# Reshaping a nanobody against a dioxygenase ferredoxin

The surface covered by this nanobody was a patch of strands, loops and short helices on the ferredoxin subunit of the naphthalene 1,2-dioxygenase system from Pseudomonadota. It mixed acidic side chains with an arginine and several nonpolar residues.

Target sequence: MTTNWIDAAAQDDVPQDDVIGLAIAGRDIALYGVDGEVFATDNICTHGHARLCDGFLDGHEIECPLHQGKFDVRSGQPTCAPVTEALRSYPVKIVGGRVWLAFD

Starting nanobody: QLQLVETGGGLVKPGGSLRLSCVVSGFYKYIRLLAWVRQAPGKELEWVSSIDLEEDRTYYEDSVKGRFTISTDNAKNTLYLQMSSLKPEDTAVYYCARAKLGRLEFHYWGQGTQVTVSS

Residues are numbered sequentially along each chain, without an antibody numbering scheme. Every structure described here, and every gain, loss or tie, was computed rather than measured. Each variant was built on the incumbent, the best design up to that point, and compared with it.

## F to I at position 27

In the binder's CDR1, F27 rested against target D13 and P15. The predicted consequence of substituting isoleucine was essentially preserved binding, and the incumbent stayed. I27 touched the same residues, suggesting that this contact did not require an aromatic ring.

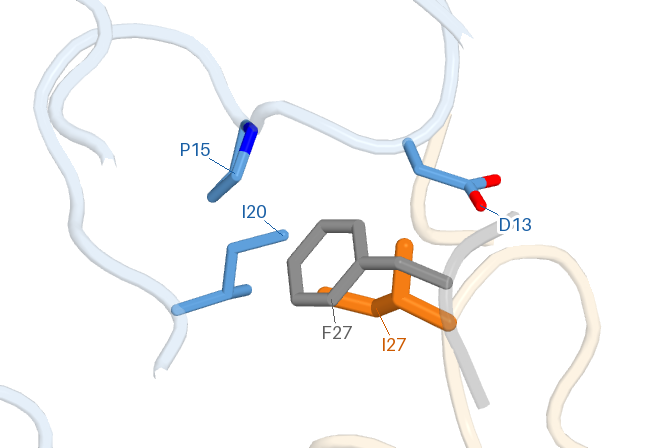
F to I at position 27 near target D13, P15 and I20, with the old side chain gray, the new one orange and target residues blue. The close-ups each come from a single predicted structure, whose polar contacts are dashed; some don't hold up in repeat predictions, and the text doesn't count them.

## Y to L at position 30

Binder Y30, also in CDR1, lay against target D13 and I20. The bottom line on leucine here was poorer predicted binding, so tyrosine remained. No reliable pose emerged, leaving the structural cause unknown.

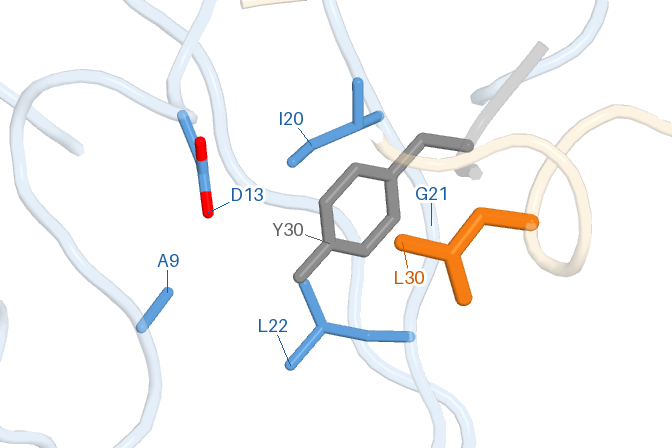
Y to L at position 30, with target D13, I20, G21 and L22.

## R to E at position 57, E to R at position 105 and H to K at position 107

Binder R57 in CDR2 and E105 in CDR3 had no stable contacts, while H107 in CDR3 grazed target D18 and F56. According to the structural model, these substitutions greatly increased binding, and the variant became the incumbent.

R105 formed a salt bridge with target E63 and took over from binder R103 against target F56. K107 hydrogen-bonded to the backbone of target D17 and L57 and pressed against D18 and F56. Binder E57 remained unengaged. Long, positive side chains plausibly suited this acidic region, although the variant isolated no single substitution.

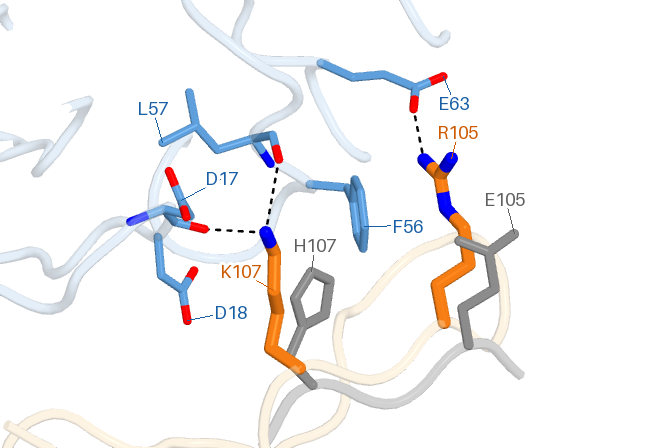
H to K at position 107 and E to R at position 105, with target D17, D18, F56, L57 and E63.

## F to Y at position 106

F106 in CDR3 only brushed target F56. With tyrosine there, the binder was predicted to hold the target about as firmly, and the incumbent stood. The contact remained marginal, so the added hydroxyl apparently found nothing useful to do.

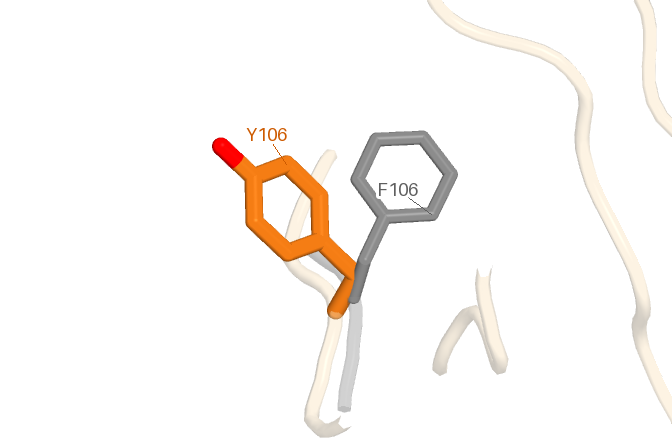
F to Y at position 106, with no target residue near enough to draw.

## Y to T at position 30 and K to H at position 100

Binder Y30 covered target D13 and I20. K100 in CDR3 formed a salt bridge with target D18, hydrogen-bonded to the backbone of C53 and G55, and lay along G55 and F56. These substitutions were likely a major setback for predicted binding and were dropped.

T30 only skimmed target I20 and G21. H100 retained the contacts with target G55 and F56 but lost D18 and C53. Threonine's small size, histidine's shorter, mostly neutral side chain, or both could explain the loss.

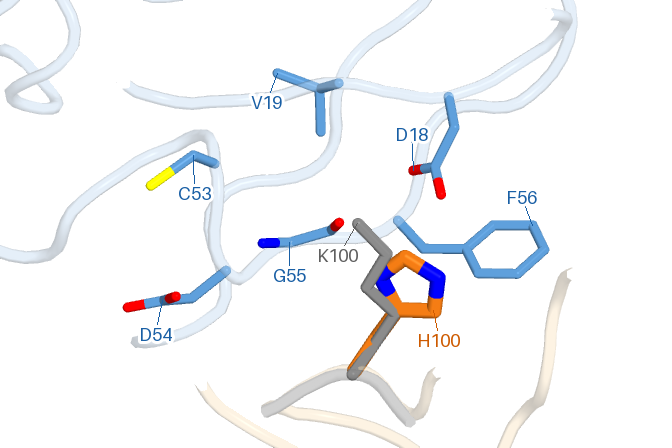
K to H at position 100, with target D18, C53, G55 and F56.

## R to Q at position 98, L to G at position 101 and R to Y at position 103

In CDR3, R98 paired with target D18 and hydrogen-bonded to the V19 backbone. L101 leaned on target D54, and R103 engaged target E63 and Q68. The computed consequence of replacing them was greatly weakened binding, so the incumbent remained.

Q98 and Y103 made no lasting contacts, while G101 kept only the backbone hydrogen bond with target D54. Removing positive charge opposite an acidic surface may have contributed, but the effects could not be separated.

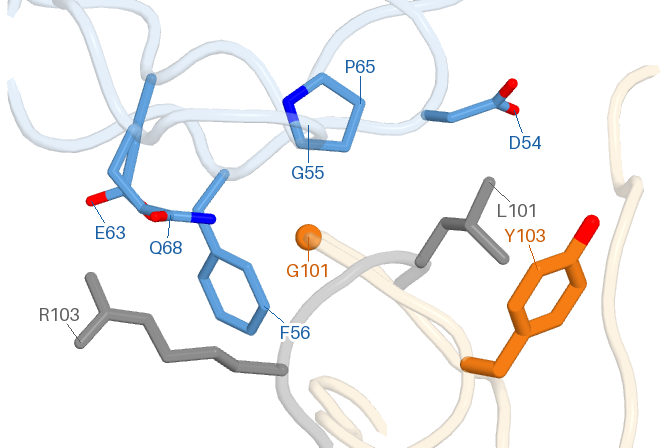
L to G at position 101 and R to Y at position 103, with target D54, E63 and Q68.

## R to G at position 103

Binder R103 formed a salt bridge with target E63 and touched Q68. The bottom line on glycine here was predicted binding largely unaffected, and arginine stayed. G103 had no steady partner, so these contacts appeared dispensable. The preceding loss therefore probably arose at position 98 or 101, unless tyrosine itself was harmful.

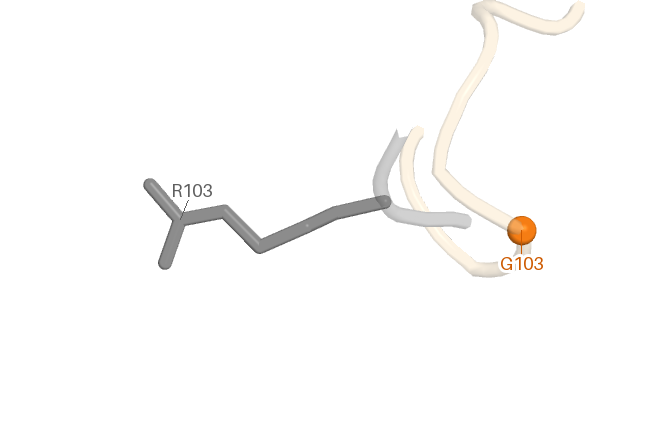
R to G at position 103, with the old binder overlaid on the new pose and no target residue near enough to draw.

## K to R at position 29, R to E at position 105 and K to H at position 107

K29 in CDR1 grazed target D13, while binder R105 and K107 together engaged target D17, D18, F56, L57 and E63. According to the structural model, these substitutions sharply decreased binding, and none was kept. The pose was uncertain, but reversing earlier changes at positions 105 and 107 plausibly spoiled the charge match.

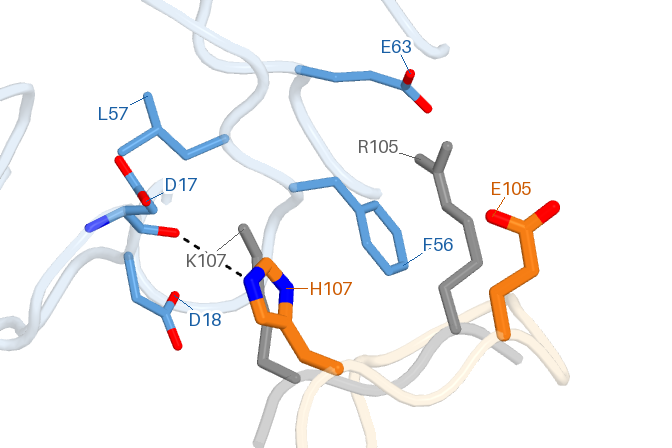
K to H at position 107 and R to E at position 105, with target D17, D18, F56, L57 and E63.

## F to I at position 27, in a new background

In this incumbent, F27 sat against target P15 and I20. With isoleucine there, the binder was predicted to hold the target more firmly, and the variant became the incumbent.

I27 contacted target D13 and P15, while binder R105 lost its salt bridge with target E63. The contacts did not clearly explain the gain. Since this substitution had earlier been neutral, its value apparently depended on the rest of the binder.

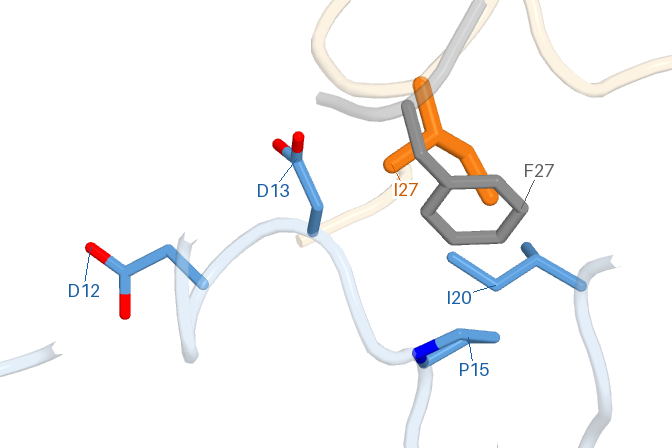
F to I at position 27, with target D12, D13, P15 and I20.

## F to V at position 106

Binder F106 still had only glancing contact with target F56. Valine was likely a setback for modelled binding and was not retained. V106 also grazed target F56. Elsewhere, binder R105 regained its salt bridge and Q1 lost a backbone hydrogen bond with target D12, mixed changes that offered no clear explanation.

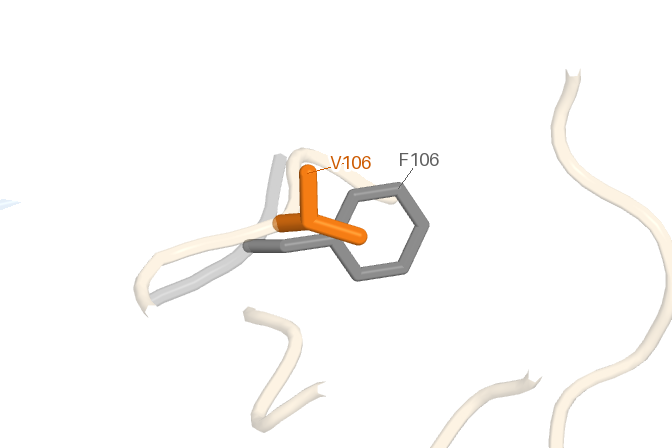
F to V at position 106, with no target residue close enough to show.

## R to Y at position 32

R32 in CDR1 formed a salt bridge with target D54 but sat near the like charge of target R51. The predicted consequence of tyrosine was much weaker binding, so arginine stayed. Y32 settled against target R51 and C53. The lost salt bridge apparently outweighed the new packing and any relief from repulsion.

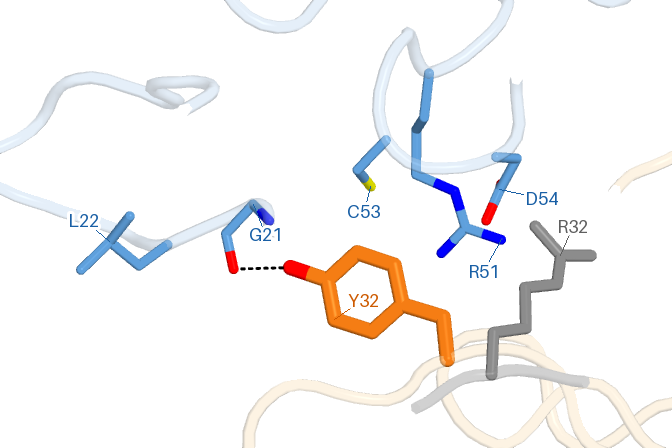
R to Y at position 32, with target R51, C53 and D54.

## Y to K at position 108

Y108 in CDR3 lay against target P15 and D18 and hydrogen-bonded to the Q16 backbone. The bottom line on lysine here was improved predicted binding, giving a new incumbent.

K108 made no persistent contact, although binder R105 recovered its salt bridge with target E63. Local contacts did not explain the gain, but longer-range attraction to the acidic surface may have helped.

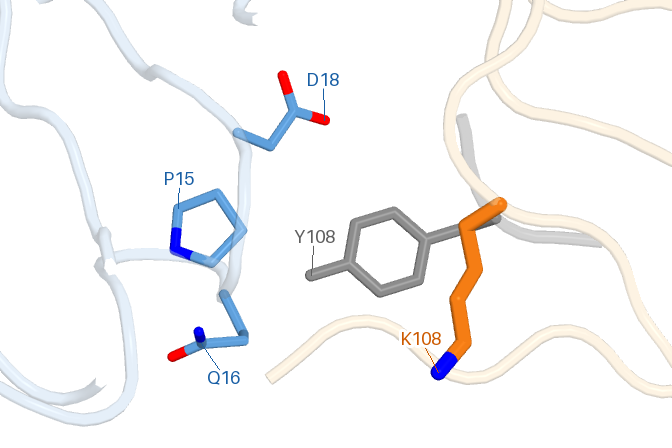
Y to K at position 108, with target P15, Q16 and D18.

## R to K at position 105

Binder R105 rested on target F56 and paired with E63. According to the structural model, lysine left binding about the same, and the incumbent stood. K105 kept the packing without the salt bridge, suggesting that a long, positive side chain sufficed.

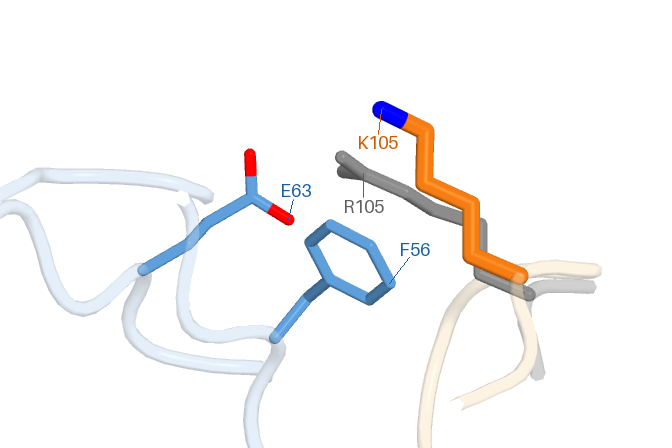
R to K at position 105, with target F56 and E63.

## G to P at position 102 and F to L at position 106

In CDR3, G102 scarcely reached target P65, and F106 brushed target F56. With proline and leucine in their places, the binder was predicted to hold the target more firmly, and both substitutions entered the incumbent.

P102 nestled against target P65 and Q68, while L106 remained peripheral. Binder L101 lost its packing on target D54, and binder R103 its salt bridge. Proline may have added useful surface and stiffened the loop, but its contribution was not isolated.

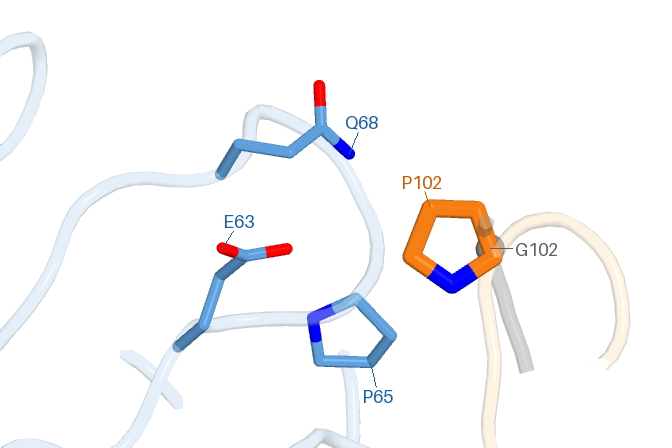
G to P at position 102, with target E63, P65 and Q68.

## R to H at position 32, L to N at position 101 and L to F at position 106

Binder R32 and L101 held target D54 through a salt bridge and a backbone hydrogen bond, respectively, while L106 skimmed target F56. These substitutions were likely a setback for computed binding and were discarded.

H32 hydrogen-bonded to target R51 and D54, N101 lost steady contact, and F106 stayed marginal. A looser grip around target D54 was a plausible cause.

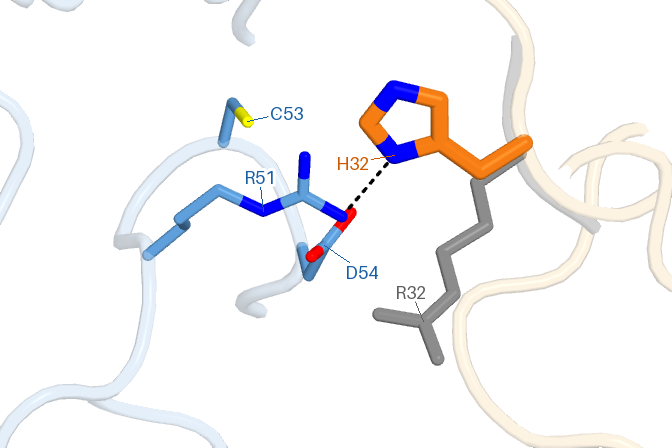
R to H at position 32, with target R51, C53 and D54.

## E to Y at position 54, K to L at position 100 and P to V at position 102

Binder E54 in CDR2 paired with target R51, near the like charge of target D54. K100 engaged target D18, C53, G55 and F56, and P102 touched target P65 and Q68. The predicted consequence of replacing them was severely weakened binding, and the incumbent stayed.

No dependable pose was obtained. Leucine could not supply lysine's charge or side-chain hydrogen bonds, but any of the substitutions might have contributed.

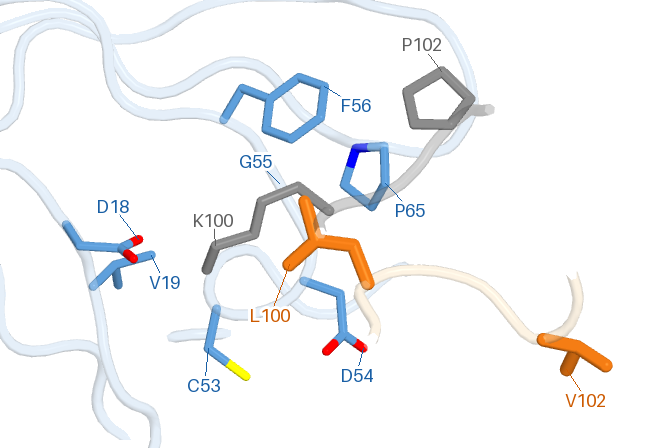
K to L at position 100 and P to V at position 102, with target D18, C53, G55, F56 and P65.

## K to H at position 107

Binder K107 hydrogen-bonded to the backbone of target D17 and L57 and lay against D17, D18 and F56. According to the structural model, histidine greatly decreased binding, so lysine remained.

H107 hydrogen-bonded to target D18 and the D17 backbone but no longer reached L57. Lysine's length and charge probably mattered, suggesting that it had contributed to the earlier combined gain.

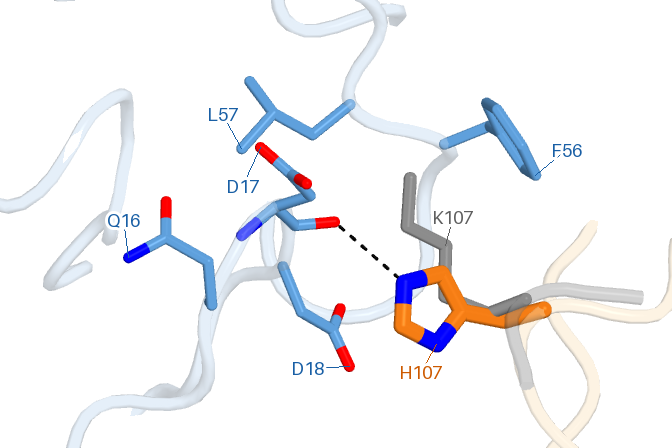
K to H at position 107, with target D17, D18, F56 and L57.

## R to Y at position 32, in a new background

Binder R32 still paired with target D54 beside R51. With tyrosine there, the binder was predicted to hold the target far less firmly, and the incumbent stood. Y32 again lay against target R51 and C53, reinforcing the inference that packing could not replace this salt bridge.

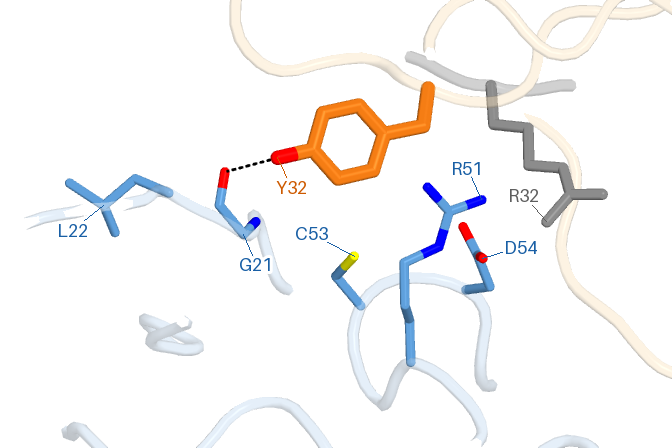
R to Y at position 32, with target G21, L22, R51, C53 and D54.

## The final design and the target's preferences

The best design was the incumbent established by G to P at position 102 and F to L at position 106. It also carried I27, E57, R105, K107 and K108, and its predicted binding was far better than that of the starting nanobody, with a confidently modelled interface.

Final nanobody: QLQLVETGGGLVKPGGSLRLSCVVSGIYKYIRLLAWVRQAPGKELEWVSSIDLEEDETYYEDSVKGRFTISTDNAKNTLYLQMSSLKPEDTAVYYCARAKLPRLRLKKWGQGTQVTVSS

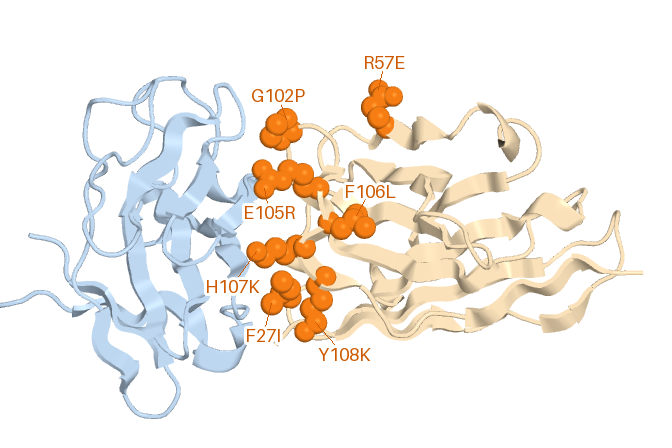
The final complex, with the target pale blue, the binder pale orange and side chains that differ from the start as orange spheres.

The predictions favored long, positive side chains facing the target's acidic groups and exposed backbone. Single substitutions gave the clearest support to binder K107, spanning target D17 and L57, and binder R32, paired with target D54. Binder R98 and K100 also appeared central around target D18, although they were changed only in combinations. Position 105 accepted arginine or lysine, and position 108 favored lysine over tyrosine.

Around these charges, the predictions favored packing by binder I27 and Y30, along with P102 when accompanied by L106, while the side chain of R103 was dispensable. They argued against tyrosine at position 32, histidine at 107, leucine at 30 and valine at 106, and against combinations that removed the positive charge at 98 or 100.